A binder for this site on the bacterial mitomycin resistance protein faces mixed chemistry. Two neighboring tryptophans and a hydrophobic patch lie close to basic side chains, so it must cover nonpolar surface while accommodating charge. All structures and binding outcomes here were computed, not measured.

Target sequence: MQLANVGPATAGDLLLLGIRSLSELRGRDAFELYDALCRKTRERHDPCVIDVFLALVDHANGAPERPWWTYTAERKRLTARRAAGKPRR

Starting minibinder, 89 residues: NLSAEALKYISEAEFQRIVDEGLKEIGPSLITAENDDDFTEQMGFVASQTVKDHYKNASLELIEAAAAEFVKMFKAWLEEERAKEAANA

The predicted pose of the binder on its target:
């Protein structure tokens, strides 16, 4: 039994990005989706939204569907790697 | 300490309901996870999404404040649960 990765709030976020199906997430980047959502709403969102996007993109790319909370460690690792690789002013 | 407005969304009864629903959905494996901070973040996100879904007219600031108070209550609950287990060990 798994939590639904797409509840009403997440469905709304996807619609704001113009995404209406799982297949539209193939090849997308979860962090770029998060950044686009923040730009569209002009607000920063909960970092766990990135976990949800990671799960959805992974599923769209052909991986088995997994609950979003299993992606939190990967999100934090990727966030740290991205920060280490970029100069920050 | 909840603001007066935040208390409209996170009562003690609502807190317990959200915890019960989240634990049912996430499962015991997250309770035993090594990353208490990750689990706390995940439960806070679930709370904010639940408030957002239930109270569509609430501002984002109010949703975030209610979720923050949920996290404070959850941490206190977790400390109490751990104390009970230590006493029984």
């Amino acid at each position: 039994m798994q939590l639904a990765n797409v509840g009403p709030a997440t469905a709304g976020d996807l619609l704001l990005l113009g995404i209406r199906s799982l297949s539209e997430l193939r090849g997308r980047d979860a962090f770029e989706l998060y950044d686009a959502l923040c730009r569209k709403t002009r607000e920063r969102h909960d970092p766990c939204v990135i976990d949800v996007f990671l799960a959805l993109v992974d599923h769209a790319n052909g991986a088995p569907e997994r609950p979003w909370w299993t992606y939190t460690a990967e999100r934090k690792r990727l966030t740290a790697r991205r920060a280490a690789g970029k100069p920050r002013r | 300490n909840l603001s007066a407005e935040a208390l409209k969304y996170i009562s003690e009864a609502e807190f317990q309901r959200i915890v019960d629903e989240g634990l049912k959905e996430i499962g015991p494996s997250l309770i035993t996870a090594e990353n208490d901070d990750d689990f706390t973040e995940q439960m806070g996100f679930v709370a904010s999404q639940t408030v957002k879904d239930h109270y569509k007219n609430a501002s984002l600031e109010l949703i975030e404040a209610a979720a923050a108070e949920f996290v404070k209550m959850f941490k206190a609950w977790l400390e109490e649960e751990r104390a009970k287990e230590a006493a029984n060990a």

In the starting model, the binder's third helix made most of the contacts, reaching from target Pro8 and Ala9 across Trp68 and Trp69 to Arg75 and Lys76. Each design was built on the best design so far and compared with it.

## Design 1

The swaps were p.Asp38Gln/p.Asp53Tyr, both in helix 3. Binder Asp38 had touched target Thr72 and formed a salt bridge with Lys76, while binder Asp53 lay against target Pro8 and hydrogen-bonded to the Ala9 backbone. Computed binding went down, and no reliable pose emerged. Removing either carboxylate could have been responsible.

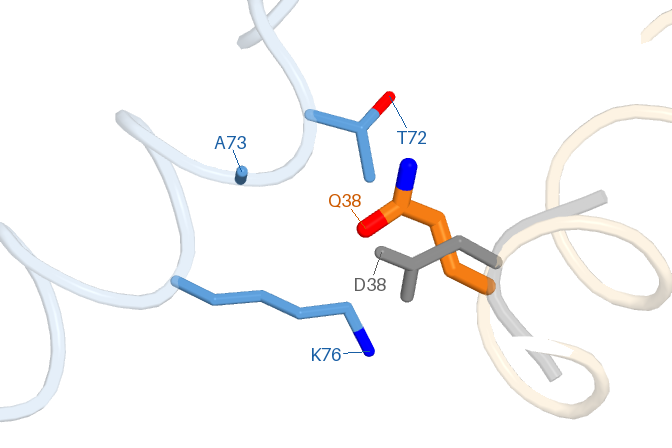
The p.Asp38Gln swap near target Thr72, Ala73 and Lys76, with the old side chain gray, the new one orange and target residues blue. Dashes in these pictures mark polar contacts in a single prediction; a bond that most other predictions lack is treated as absent in the text.

## Design 2

In p.Asp38Tyr, the same partner of target Thr72 and Lys76 was changed alone. The calculation strongly disfavored it and could not place the binder with confidence. Tyrosine cannot form the salt bridge, and its ring may also have been too bulky here.

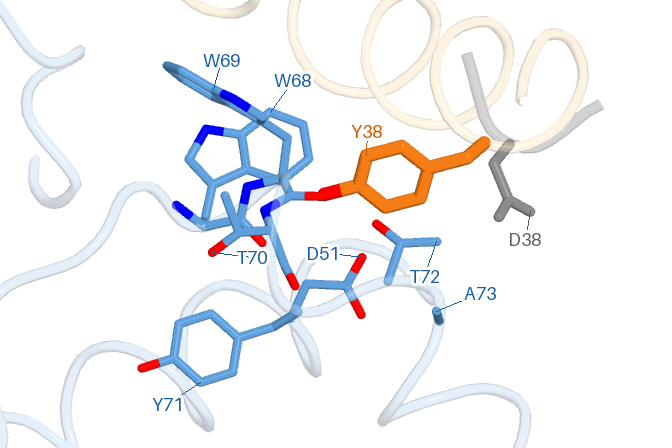
The p.Asp38Tyr swap, laid onto the earlier pose, near target Trp68, Trp69, Thr72 and Ala73.

## Design 3

The p.Ile18Val swap shortened a helix 2 residue that had no lasting target contact. It was predicted to be neutral. Valine also stayed clear of the target, and one carbon fewer apparently mattered little. The starting sequence remained the best design so far.

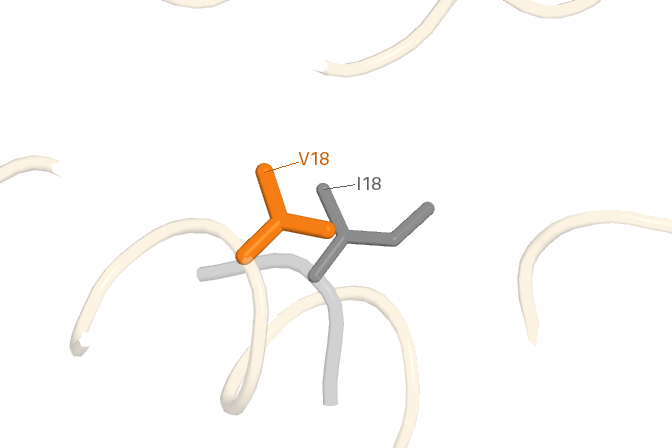
The p.Ile18Val swap, with no target residue close enough to show.

## Design 4

Next came p.Ser29Glu/p.Tyr55Pro/p.Ala67Met, at two loop positions and one in helix 4, none in steady contact with the target. The predicted effect was strongly negative, with no dependable pose. Proline restricts the backbone and may have distorted the loop after helix 3, although the swaps were not separated.

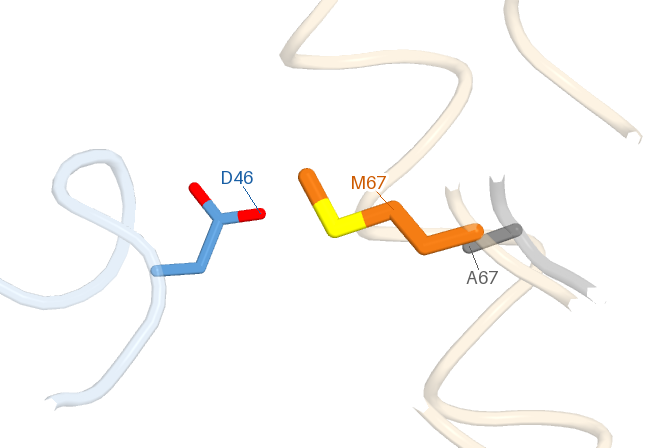
The p.Ala67Met swap, laid onto the earlier pose, near target Asp46.

## Design 5

The p.Asp36Arg/p.Asn57Ile/p.Met73Lys design altered helix 3, the following loop and helix 4. None of the old residues consistently touched the target. Computed binding went up, and all three swaps were carried forward. The new residues made no steady contacts either, leaving the gain unexplained and unassignable to any one swap.

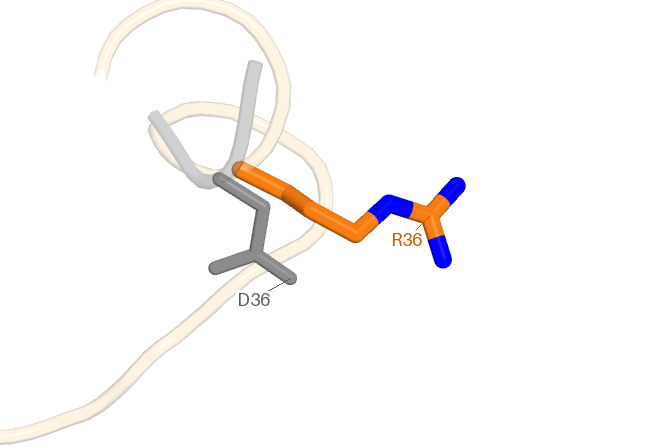
The p.Asp36Arg swap, with no target residue within drawing range.

## Design 6

In p.Lys24Ala/p.Tyr55Pro, a helix 2 lysine and the loop tyrosine were replaced, both without regular target partners. The pair was predicted to be highly deleterious. Neither new residue engaged the target, but the binder shifted position. Two poor designs now shared Pro55, suggesting that this loop needed the tyrosine ring or a backbone shape that proline disallows.

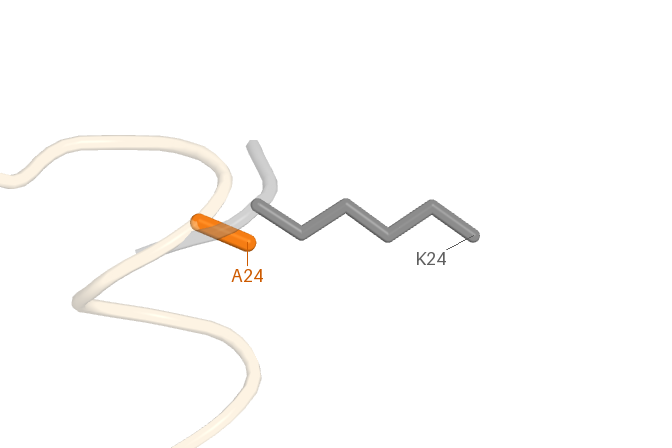
The p.Lys24Ala swap, with no target residue nearby.

## Design 7

The p.Lys24Ala/p.Glu64Lys design paired the same helix 2 swap with a charge reversal in helix 4. Neither old residue had a stable target contact. The calculation strongly favored it, and it became the best design so far.

The new residues remained off the interface, yet the pose moved. Binder Phe70 and Lys73 now lay against target Trp69, and binder Asp53 gained a hydrogen bond to the target Ala9 backbone, as seen in the starting model. Binder Ile26, Asp38 and Leu60 stopped packing against target Trp69, Lys76 and Glu43, respectively. The benefit probably came indirectly, through helix 4 covering Trp69. The result also pointed to Pro55 as the liability in design 6.

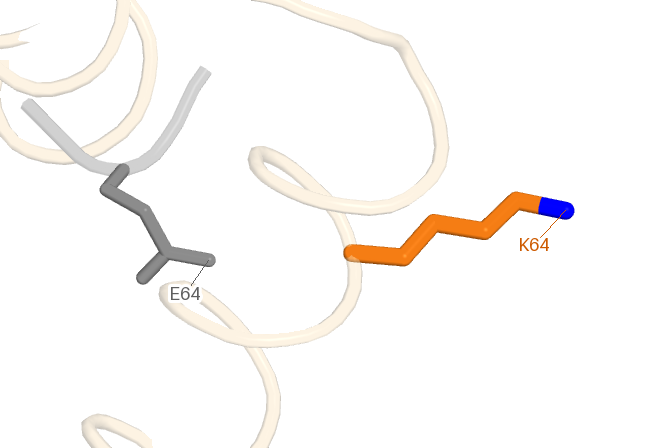
The p.Glu64Lys swap, with the old binder laid onto the new pose and no target residue in range.

## Design 8

Three hydrophobic contacts were changed in p.Phe45Leu/p.Val46Glu/p.Phe74Arg. Binder Phe45 had nestled among target Asp46, Cys48, Val49, Val52 and Trp68. Binder Val46 had touched target Trp68, and binder Phe74 had touched target Trp69. Computed binding fell sharply, and no trustworthy pose remained. Shrinking the central ring while putting charges on nonpolar surface probably undermined the interface, though each swap's share was unknown.

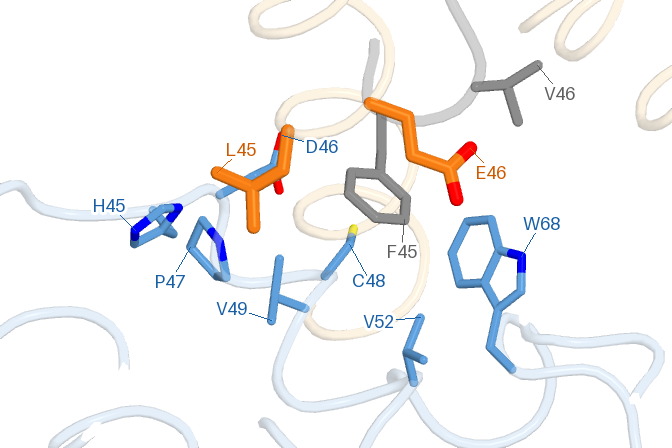
The p.Phe45Leu/p.Val46Glu swaps, laid onto the earlier pose, near target Asp46, Cys48, Val49, Val52 and Trp68.

## Design 9

The p.Ala66Lys swap lengthened a helix 4 residue that had no persistent target contact. It was predicted to be beneficial and was kept in the best design so far. The lysine found no steady partner on the target, so direct contacts did not account for the improvement.

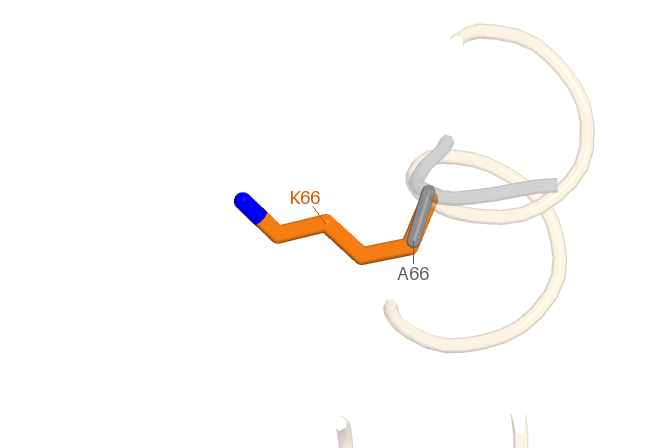
The p.Ala66Lys swap, with no target residue close enough to draw.

## Design 10

With p.Gln42Ala, helix 3 gave up a side chain that packed against both target tryptophans and hydrogen-bonded to Thr72 and the Trp69 backbone. This was predicted to be harmless, but was not adopted. Alanine retained only the Trp68 contact. The hydrogen bonds may have done little more than repay the cost of removing water from their polar groups.

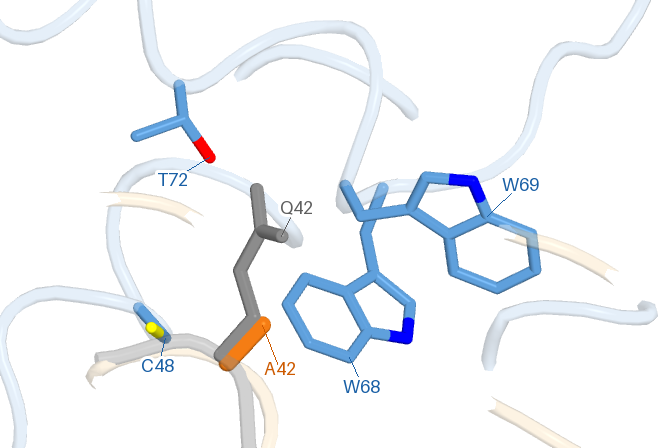
The p.Gln42Ala swap near target Cys48, Trp68, Trp69 and Thr72.

## Design 11

The p.Phe70Gly/p.Phe74Tyr swaps changed both helix 4 rings resting on target Trp69. The prediction was that they were very harmful. Binder Tyr74 still reached the tryptophan, but Gly70 did not, and binder Gln42 lost its packing there too. Glycine was the likelier cause, since it removes the ring and tends to destabilize helices, but it was not tested alone.

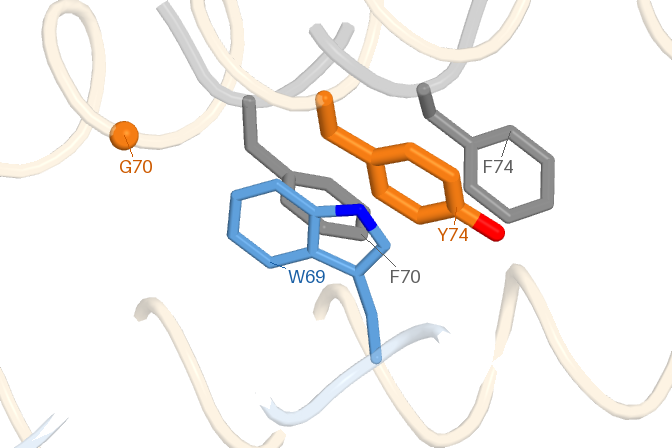
The p.Phe70Gly/p.Phe74Tyr swaps beside target Trp69.

## Design 12

In p.Asp53Val/p.Phe70Tyr/p.Phe74Trp, those two rings on target Trp69 were enlarged, and the aspartate contacting target Pro8 and Ala9 became nonpolar. The predicted effect was negative.

Binder Val53 kept the Pro8 contact but not the hydrogen bond. Both rings still met Trp69, while binder Tyr70 also reached target Trp68 and binder Trp77 reached target Pro67. Binder Val46, Lys52 and Lys73 lost their packing against target Trp68, Ala9 and Trp69, respectively. The missing hydrogen bond, a poorer fit of the larger rings, or both may have outweighed the additions.

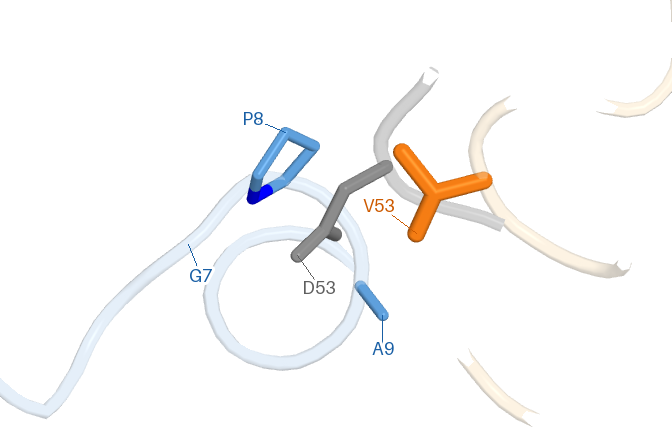
The p.Asp53Val swap near target Gly7, Pro8 and Ala9.

## Design 13

The p.Asp53Asn/p.Lys73Gln design put amides in place of the aspartate at target Pro8 and Ala9 and the lysine lying on target Trp69. Computed binding was essentially unchanged, and the swaps were not retained. Both residues kept their contacts, including the hydrogen bond, which suggested that neither position needed a charge.

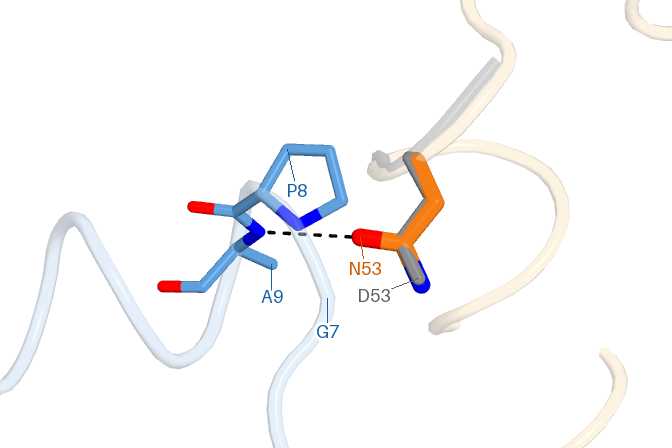
The p.Asp53Asn swap next to target Gly7, Pro8 and Ala9.

## Design 14

The p.Ala24Lys swap restored the original helix 2 residue at a position without steady target contact. The calculation had no clear preference, so alanine stayed. Lysine again remained off the interface, implying that p.Glu64Lys had supplied most of the gain in design 7.

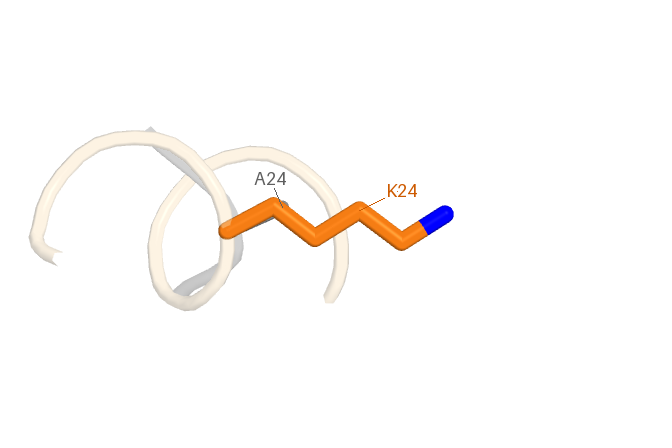
The p.Ala24Lys swap, with no target residue near enough to appear.

## Design 15

The p.Asp37Thr/p.Lys52Leu/p.Asp53Leu swaps lay toward opposite ends of helix 3. Binder Asp37 had only grazed target Lys76, binder Lys52 had touched target Ala9, and binder Asp53 had contacted target Pro8 and the Ala9 backbone. The design was strongly disfavored by the calculation, and its placement was uncertain. Leucine's side chain cannot accept a hydrogen bond at position 53, a plausible cause, though the other swaps may have contributed.

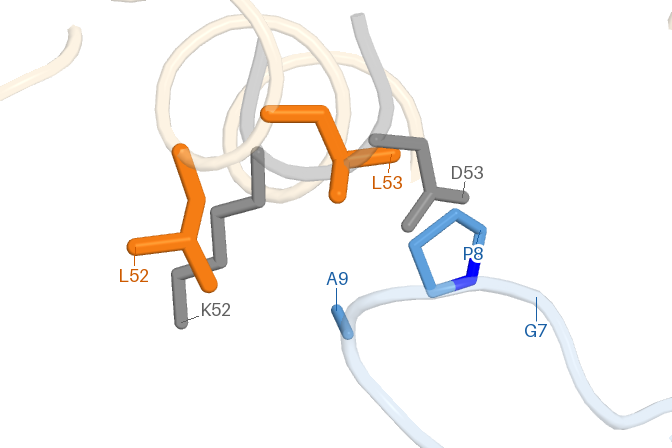
The p.Lys52Leu/p.Asp53Leu swaps near target Gly7, Pro8 and Ala9.

## Design 16

In p.Val46Thr/p.Asp53Asn, the valine against target Trp68 gained polarity and the aspartate at target Pro8 and Ala9 lost its charge. The pair was predicted to be neutral and was set aside. Binder Thr46 only brushed Trp68, suggesting that close packing there was a minor contribution. Binder Asn53 again preserved both contacts.

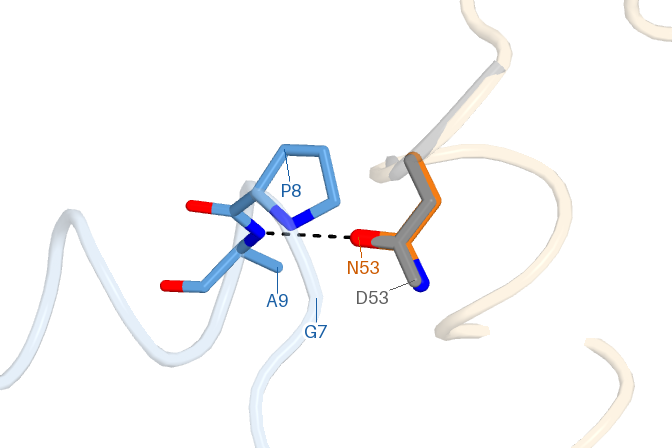
The p.Asp53Asn swap alongside target Gly7, Pro8 and Ala9.

## Design 17

The p.Glu41Gly swap removed a helix 3 side chain that formed salt bridges with target Arg75 and Lys76. The predicted effect was negligible, and glutamate was kept. Glycine made just a faint contact with target Cys48, but binder Asp37 picked up a salt bridge to Lys76, which may have compensated.

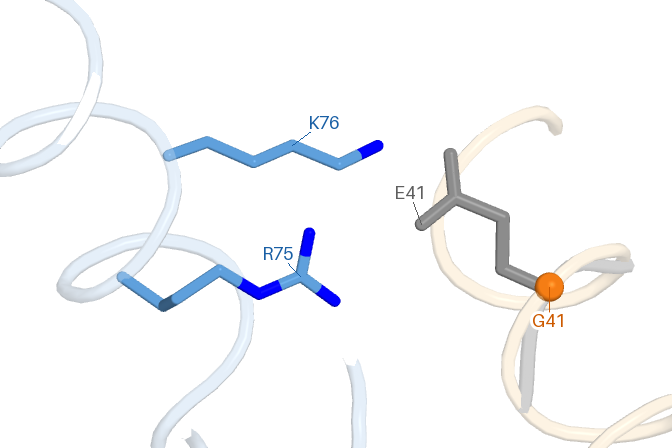
The p.Glu41Gly swap near target Arg75 and Lys76.

## Design 18

The p.Asp38Trp/p.Glu41Trp/p.Asp53Val swaps replaced three helix 3 acids. Binder Asp38 had contacted target Thr72 and Lys76, Glu41 had paired with target Arg75 and Lys76, and Asp53 had engaged target Pro8 and Ala9. Computed binding dropped steeply, without a credible pose. Bulky rings facing the basic patch and the loss of an acceptor for Ala9 probably both suited the site poorly.

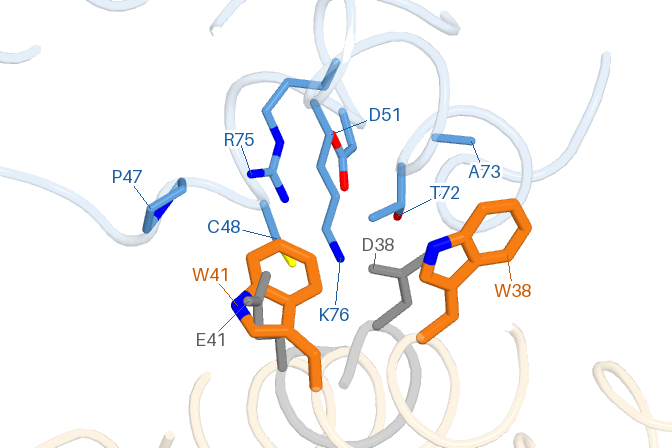
The p.Asp38Trp/p.Glu41Trp swaps near target Cys48, Asp51, Thr72, Arg75 and Lys76.

## The resulting binder

Design 9 was the best overall, with a confidently modelled interface and far better predicted binding than the start. It carried p.Lys24Ala/p.Asp36Arg/p.Asn57Ile/p.Glu64Lys/p.Ala66Lys/p.Met73Lys.

Final sequence: NLSAEALKYISEAEFQRIVDEGLAEIGPSLITAENRDDFTEQMGFVASQTVKDHYKIASLELIKAKAAEFVKKFKAWLEEERAKEAANA

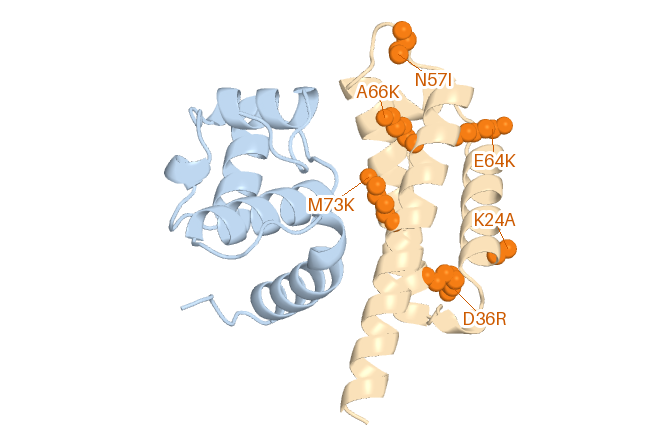
The final complex, with the target pale blue, the binder pale orange and side chains that differ from the start as orange spheres.

## What the predictions favored

The predictions favored a hydrophobic center with polar anchors on either side. Binder Phe45 covered the target patch of Cys48, Val49, Val52 and Trp68, while binder Phe70 and Phe74 covered target Trp69 and binder Trp77 touched target Thr70. These rings appeared worth keeping, although none was changed alone.

The anchors were a small acid at binder position 38, facing target Lys76, and a small hydrogen-bond acceptor at binder position 53, either Asp or Asn, facing the target Ala9 backbone. The calculation tolerated Gly41, Ala42, Thr46 and Gln73 in the binder. Its gains came from swaps without direct contacts when introduced, notably the lysines at positions 64 and 66.

The predictions argued against aromatic bulk at binder position 38 and, from combined swaps only, against hydrophobic residues at 53, proline at 55, glycine at 70 and charges at 46 and 74.